# Single substitutions in a nanobody directed at a secreted Rhodobacterales protein

Target, a secreted protein from Rhodobacterales or possibly one domain of it: MSERFDNLKKIPDEPAARMLSAKATKLDTPVEAPASARVEVVLSELAEKGGWVDILRLLSVALPEREAVWWACIAARDLTGEEATPCLKAAEAWVFGPNDKNREAVQVALDAADMDDDTTLAATAALYAPGTLGVGEMAELAAPPSAVSACAFGMNMVAVGEAEDPLLHMHWLIDRAVDIARGGNGKVDVPAIDTSPAPLSDDEDDLQEEES

Starting nanobody (VHH): QVQLVESGGGSVQAGGSLRLSCVASGDIRFFKWYGWFRQAPGKEREGVAALRTRDGSTYYADSVKGRFTVSLDNAKNTVYLQMNSLKPEDTALYYCAAKFSSGDVWDKPIIYAYWGQGTQVTVSA

Here is the predicted structure of the unmutated complex.
Amino acid sequence: MSERFDNLKKIPDEPAARMLSAKATKLDTPVEAPASARVEVVLSELAEKGGWVDILRLLSVALPEREAVWWACIAARDLTGEEATPCLKAAEAWVFGPNDKNREAVQVALDAADMDDDTTLAATAALYAPGTLGVGEMAELAAPPSAVSACAFGMNMVAVGEAEDPLLHMHWLIDRAVDIARGGNGKVDVPAIDTSPAPLSDDEDDLQEEES
Amino acid sequence: QVQLVESGGGSVQAGGSLRLSCVASGDIRFFKWYGWFRQAPGKEREGVAALRTRDGSTYYADSVKGRFTVSLDNAKNTVYLQMNSLKPEDTALYYCAAKFSSGDVWDKPIIYAYWGQGTQVTVSA
Repeated sequence: MSERFDNLKKIPDEPAARMLSAKATKLDTPVEAPASARVEVVLSELAEKGGWVDILRLLSVALPEREAVWWACIAARDLTGEEATPCLKAAEAWVFGPNDKNREAVQVALDAADMDDDTTLAATAALYAPGTLGVGEMAELAAPPSAVSACAFGMNMVAVGEAEDPLLHMHWLIDRAVDIARGGNGKVDVPAIDTSPAPLSDDEDDLQEEES
Repeated sequence: QVQLVESGGGSVQAGGSLRLSCVASGDIRFFKWYGWFRQAPGKEREGVAALRTRDGSTYYADSVKGRFTVSLDNAKNTVYLQMNSLKPEDTALYYCAAKFSSGDVWDKPIIYAYWGQGTQVTVSA
């Protein structure tokens, strides 16, 4: 039996409820799984119930901070394509070189960003990922526990909100996070939505039976 | 943690008025839009009105234009829905929601990240 949420080796072996509580995060979808349930058990129940936004929310909490930032950066690329913003470029650079120099560049990009620049969510996640509010004197101030997860969740929800097909895009974002949690780079093909039965009688498009 | 809490629902006769409130709390700095949605029994949740936080622009479903007004009090982080000339078909559970995306699509529930618990509005003939 194929499990959509198998082998999440990057996600800590802790109850999902503990991770959610630690990040001050609540799911909207009622969950019957016990408080001791692992992340993959809760993800599977959410998928059965169509709780896709809550799957994104749980994944944002469960991914380690650097992985959550990378997940946000890929989502931001859906918006920008080739014309990445200074915020997105700085966040990506920090992911590949998580040092103070690159973190300072994230702060500089954030300070210069337009109010409409949604990629600031990815850059803000990068800024907070080390656990503090910034470099220098700000490095002595703790970031809120949910700072990275909230920004990563928010950036992925921006990608959903700008997508032509929000539900399809949401499944793509989930597959990216799962790939990252399995140790991949998150660059996966647009999904066939593996959790749904295949439609058997769409007469207009029967001649196009290519795997996608 | 983000929280949206609606209030102000109730029962009125047709032609009456109600004002709904939605208090937003927590880290709300990235909210680009607030939306009001409603769901009548046996029907899908539908967009009613929305407000873009950057410039205060407002948007309305055709069925409520001219009767409903959405507004935001930034000092109180409270979104209002003033509902005038209420009709029985306005009877529904009303939800406040918030989204992060800045684009102009405002009436699809799936793109909203945070939701209130809802407040009931009942309009009798």

The target site was largely helical, comprising R57, a stretch around D118 to T124, and a longer one from A150 to M170. Loop residues, including A24, T25, M115 and D116, completed it. Residues are numbered sequentially along each chain, without an antibody numbering scheme.

No binder was made or assayed; all structures and binding effects are predictions. Each mutant carried one substitution in the reference, the best design so far, which was initially the starting nanobody.

## 1. Y to N at position 112

Binder Y112, in CDR3, only grazed target M157. Predicted binding with asparagine worsened sharply, and the mutant could not be placed reliably on the target. So light a contact hardly explains the loss; the ring may have supported the loop's shape.

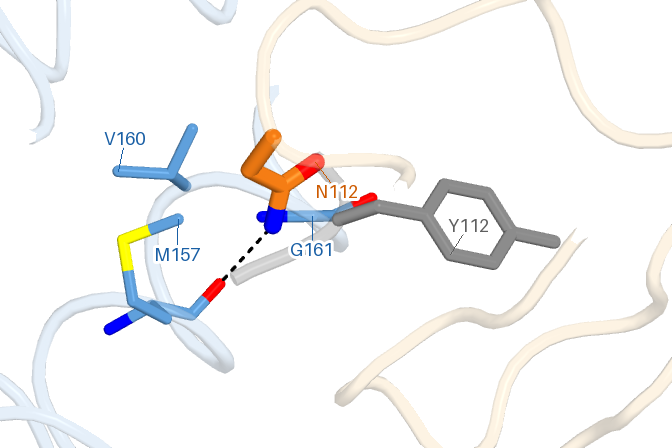
Y to N at position 112 near target M157, V160 and G161, with the old side chain gray, the new one orange and target residues blue. These views use one predicted model apiece and draw its polar contacts as dashes; the text counts only contacts that most of the models share.

## 2. Y to H at position 112

Histidine next replaced the same tyrosine at the edge of target M157. Against the reference, predicted binding was about equivalent, and tyrosine was retained. Histidine brushed M157 just as lightly. Read alongside asparagine, this suggested that an aromatic ring mattered here.

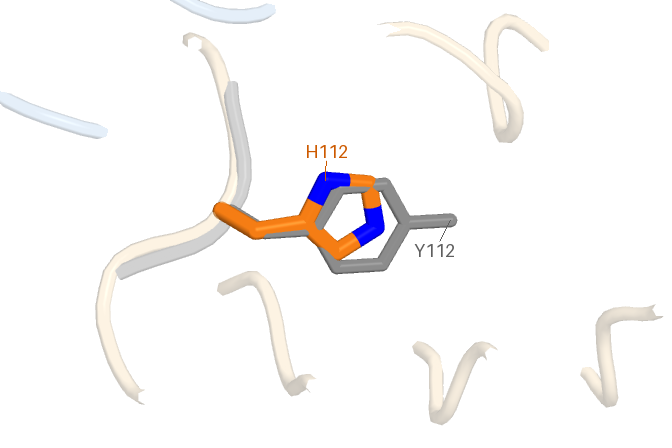
Y to H at position 112, with no target residue close enough to be drawn.

## 3. S to T at position 101

Binder S101, in CDR3, lay against target V158, G161 and E162. Following substitution with threonine, predicted binding was greatly reduced, and no dependable binding arrangement emerged. Threonine preserves the hydroxyl but adds a methyl branch, which probably crowded the helix.

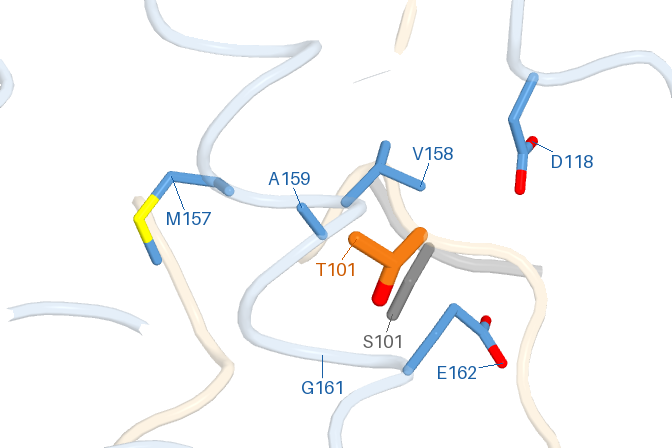
S to T at position 101, laid onto the earlier design's pose near target V158, G161 and E162.

## 4. I to G at position 110

Binder I110, in CDR3, rested on a hydrophobic patch formed by target P166, L167 and M170. With glycine, predicted affinity decreased relative to the reference. The nanobody sat differently, with G110 skimming target A150, F153 and G154. Removing the side chain probably cost a nonpolar anchor and loosened the loop.

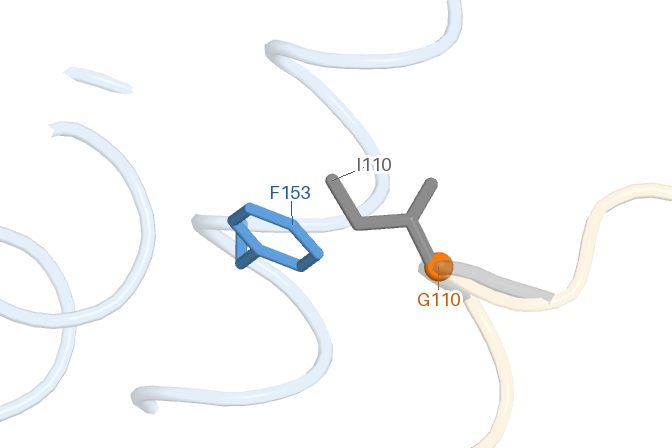
I to G at position 110 near target F153, with the old binder laid onto the new pose.

## 5. S to V at position 101

Valine replaced the binder serine beside target V158, G161 and E162. With this substitution, the complex was expected to be far less stable, and its geometry remained uncertain. Valine and threonine differ in polarity but both branch next to the backbone, pointing to shape as the shared problem.

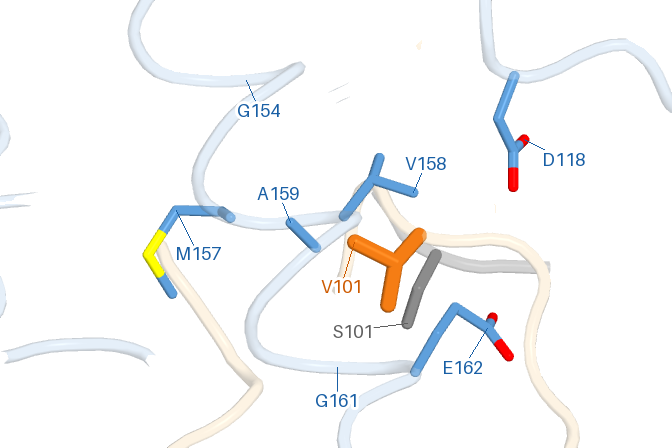
S to V at position 101, laid onto the earlier design's pose near target V158, G161 and E162.

## 6. F to T at position 30

Binder F30, in CDR1, covered target L121, T124 and C151. The threonine mutant was predicted to bind the target worse. T30 made only a faint contact with L121, and was presumably too short and polar to cover this mostly nonpolar surface.

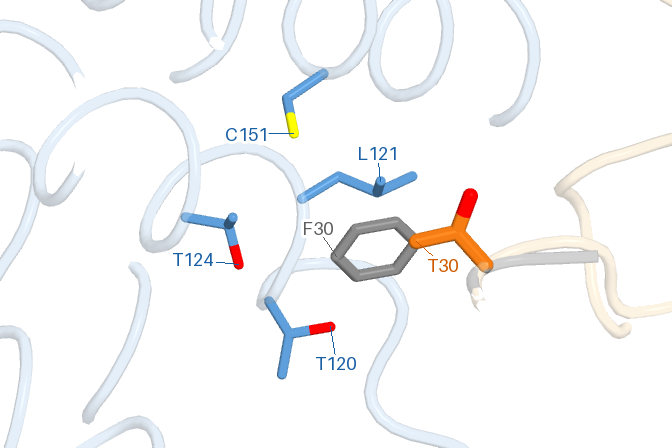
F to T at position 30 near target L121, T124 and C151.

## 7. G to K at position 103

Binder G103, in CDR3, hydrogen-bonded to target E162 through its own backbone. Predicted binding with lysine worsened. K103 leaned on E162 and bonded to that residue's backbone, but formed no salt bridge, while binder S101 lost target V158. A side chain here may have disturbed the loop's close fit.

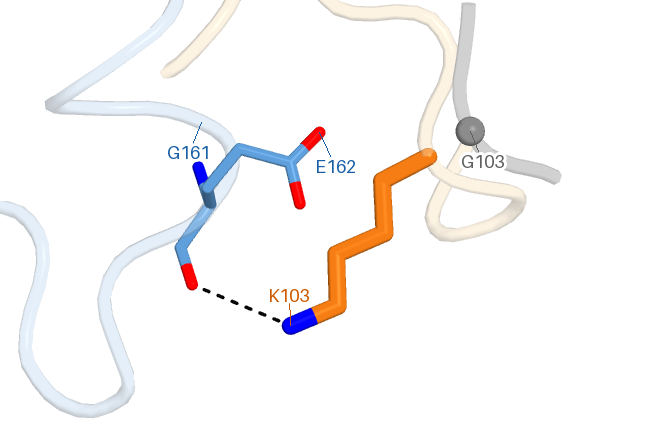
G to K at position 103 near target G161 and E162.

## 8. I to V at position 111

Binder I111, in CDR3, nestled against target V160, G161 and P166. Compared with the reference, the valine mutant was much weaker in predicted binding. V111 kept only G161, and the nanobody shifted. Despite new contacts with target D116 and V160, the G103 hydrogen bond and contacts with target L167 and M157 disappeared. Isoleucine's extra carbon apparently helped seat the whole loop.

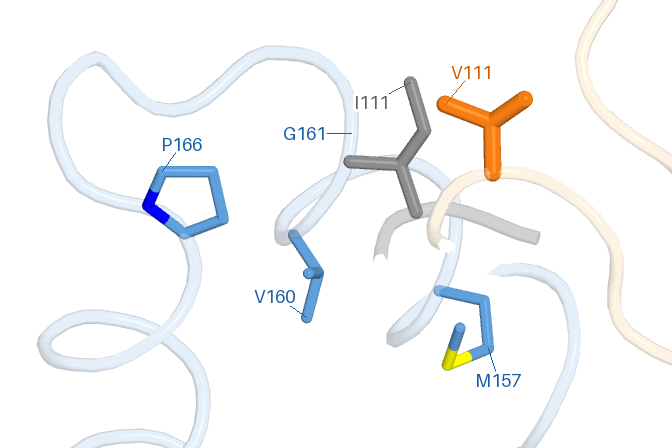
I to V at position 111 near target V160, G161 and P166.

## 9. F to Y at position 100

Binder F100, in CDR3, lay over target F153 and G154. Following substitution with tyrosine, predicted binding was greatly enhanced, and this mutant became the reference. Y100 contacted target L121 and G154. The hydroxyl may have helped the ring span the neighbouring helices, but no new hydrogen bond appeared, and the contacts did not explain the size of the gain.

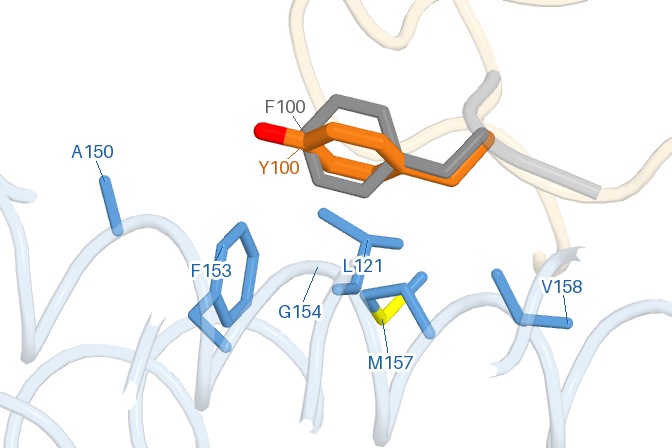
F to Y at position 100 near target L121, F153 and G154.

## 10. G to I at position 103

In the Y100 reference, binder G103 still made its backbone hydrogen bond to target E162. With isoleucine, predicted affinity decreased steeply. I103 touched E162 without that bond, the nanobody moved, and binder S101 lost E162. As with lysine, the loop seemed to need glycine's small size or backbone freedom.

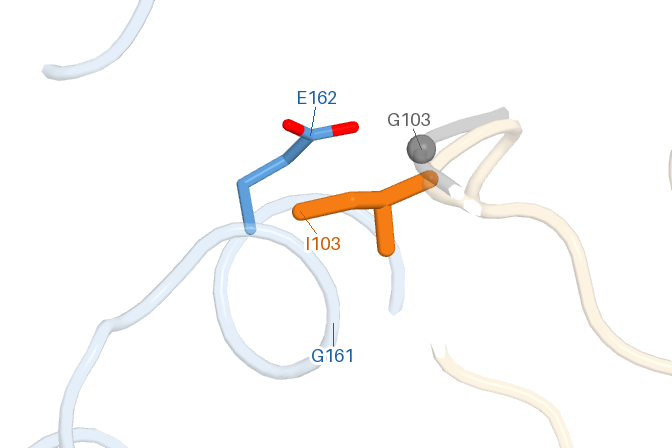
G to I at position 103 near target G161 and E162.

## 11. F to Q at position 30

Binder F30 now rested on target L121 and T124. With glutamine in its place, the complex was expected to be less stable. Q30 made no lasting target contact, although binder Q1 reached target T25. Neither polar replacement reproduced the ring's coverage, suggesting a need for hydrophobic bulk.

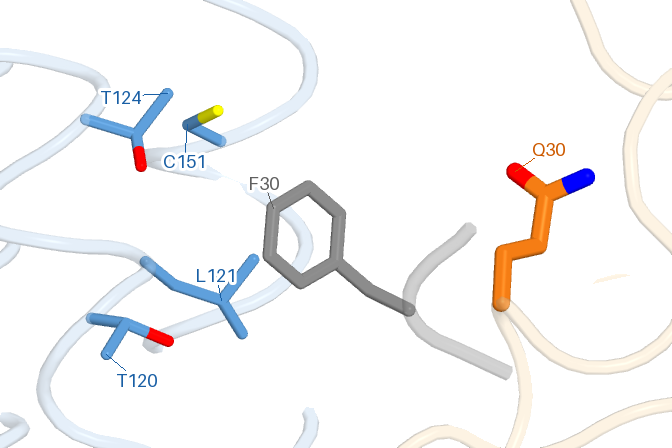
F to Q at position 30 near target L121 and T124.

## 12. I to M at position 111

Methionine replaced the binder isoleucine that met target V160, G161 and P166. This mutant was predicted to bind far worse. M111 retained only G161, and the nanobody shifted, gaining contacts with target K26, C151 and D116. Binder S101 lost target G161 and E162, and G103 lost its hydrogen bond. Since neither valine nor methionine sufficed, isoleucine's exact shape probably mattered beyond its hydrophobicity.

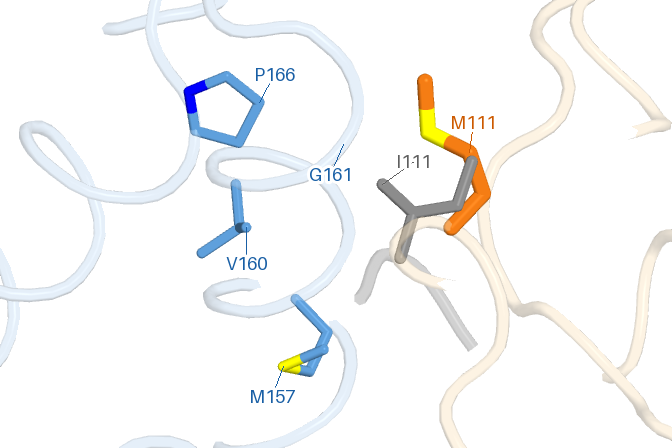
I to M at position 111 near target V160, G161 and P166.

## 13. Y to W at position 114

Binder Y114, in CDR3, leaned against target F153. Predicted binding with tryptophan worsened considerably. W114 still met F153, but binder S101 lost target G161. The larger ring may have strained the loop, although this small contact change left the loss largely unexplained.

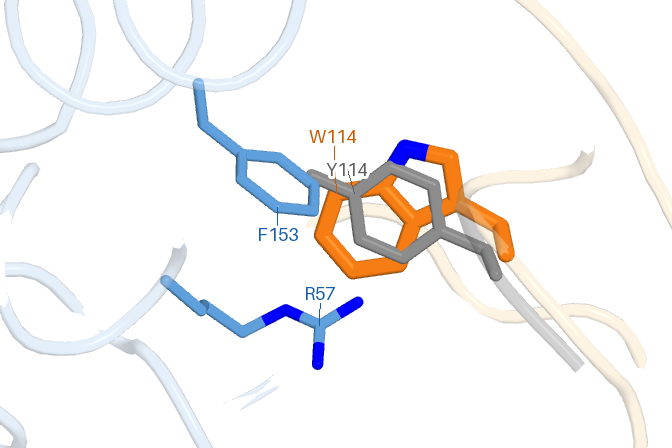
Y to W at position 114 near target R57 and F153.

## 14. R to Y at position 54

Binder R54, in CDR2, contacted target M115 and D116, forming a salt bridge with the latter. Tyrosine was roughly equivalent to the reference in predicted binding, and arginine was retained. Y54 touched both residues without the salt bridge, while binder S102 gained a hydrogen bond to the D116 backbone. The charge pair was therefore probably dispensable or compensated.

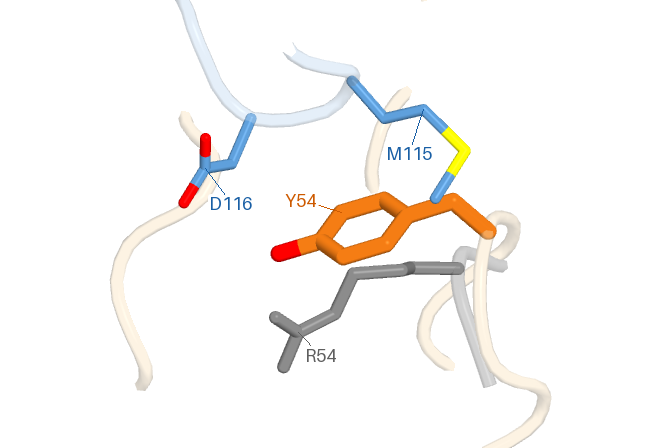
R to Y at position 54 near target M115 and D116.

## 15. Y to Q at position 100

Binder Y100 sat against target L121 and G154. Following substitution with glutamine, predicted binding was reduced. Q100 only brushed target D118, L121, G154 and V158, and binder Y114 lost target F153. A polar tip alone seemed insufficient, so tyrosine's advantage probably depended on its ring as well.

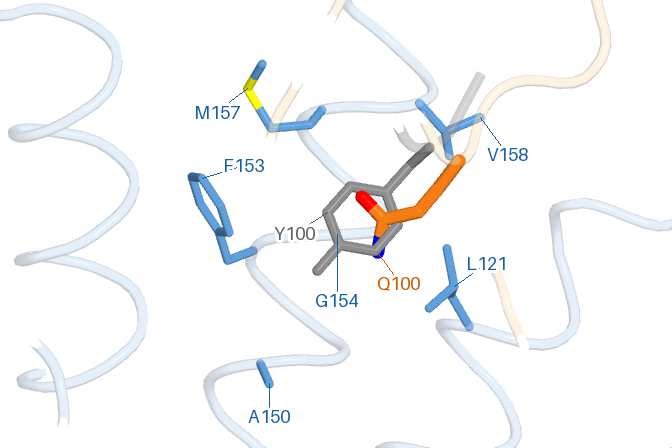
Y to Q at position 100 near target L121, G154 and V158.

## 16. K to L at position 32

Binder K32, in CDR1, formed a salt bridge with target D118. With leucine, predicted affinity fell far below that of the reference. L32 had no persistent target contact, the nanobody shifted, and binder S101 lost target E162, although Q1 gained a hydrogen bond to target T25. This charge pair, unlike that at position 54, appeared to hold the binder in register.

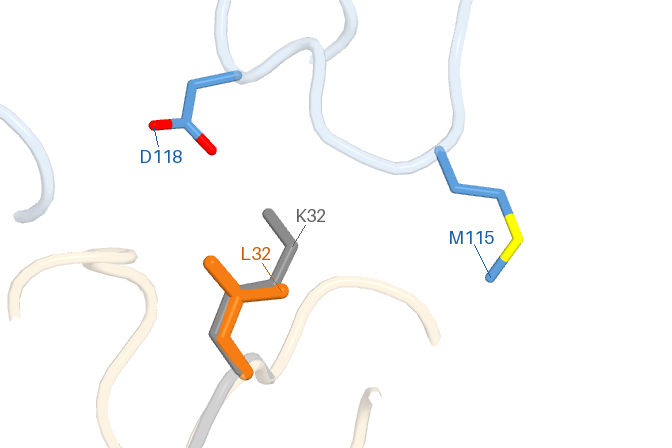
K to L at position 32 near target M115 and D118.

## 17. S to V at position 101

Valine again replaced binder S101, beside target V158, G161 and E162, this time in the Y100 background. The complex was expected to be much less stable, and no trustworthy placement was found. The neighbouring tyrosine apparently made no room for a branched residue.

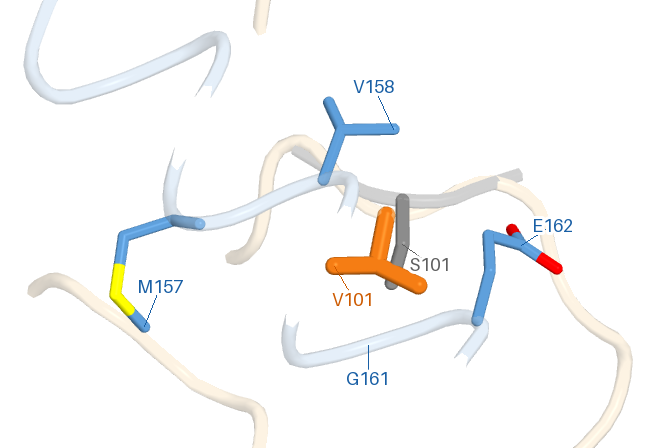
S to V at position 101, laid onto the earlier design's pose near target V158, G161 and E162.

## 18. F to L at position 31

Binder F31, in CDR1, had no consistent contact with the target. The leucine mutant was predicted to bind better and became the reference. L31 also stayed clear of the target, while binder Q1 gained a hydrogen bond to target T25. That bond had also appeared with leucine at position 32, so it was no sure explanation; the effect may have been indirect, through the shape of CDR1.

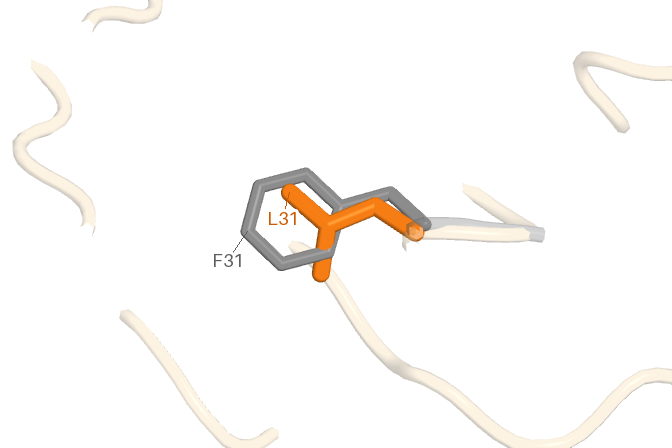
F to L at position 31, with no target residue close enough to be drawn.

## The best design and the preferences of the target

The best design carried F to Y at position 100 and F to L at position 31: QVQLVESGGGSVQAGGSLRLSCVASGDIRFLKWYGWFRQAPGKEREGVAALRTRDGSTYYADSVKGRFTVSLDNAKNTVYLQMNSLKPEDTALYYCAAKYSSGDVWDKPIIYAYWGQGTQVTVSA

Its predicted binding was far better than that of the starting nanobody, and its interface was modelled with confidence. Here Y100 lay on target F153 and G154, so its earlier contact with L121 was not a constant feature.

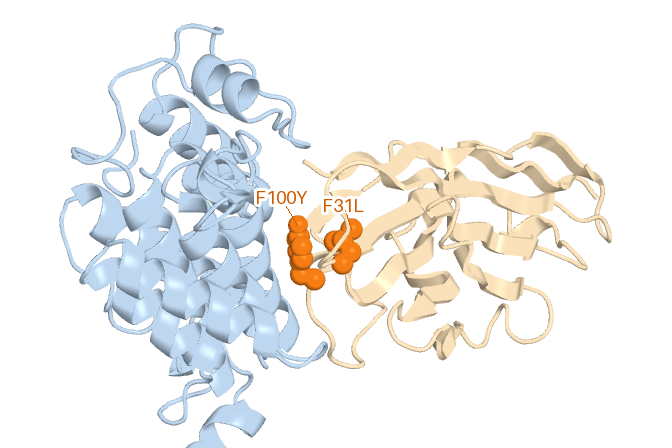
The whole final complex, with the target pale blue, the binder pale orange and the side chains that differ from the start as orange spheres.

The predictions favored a CDR3 fitted closely to the target surface from F153 to M170. It called for tyrosine at binder position 100, over target G154, and for small residues, S101 and G103, beside target E162. Binder I110 supplied nonpolar bulk against target P166, L167 and M170, and I111 a precise shape against V160, G161 and P166. Position 112 accepted tyrosine or histidine, whereas position 114 preferred tyrosine to tryptophan against target F153.

Outside CDR3, the predictions favored a hydrophobic ring at binder position 30 over target L121 and T124, lysine at 32 opposite target D118, and leucine at 31. Position 54 tolerated arginine or tyrosine. They argued against branching at 101, bulky side chains at 103, removing the side chain at 110, even conservative substitutions at 111, losing the charge at 32, and exchanging the rings at 30, 100 or 112 for non-aromatic polar residues.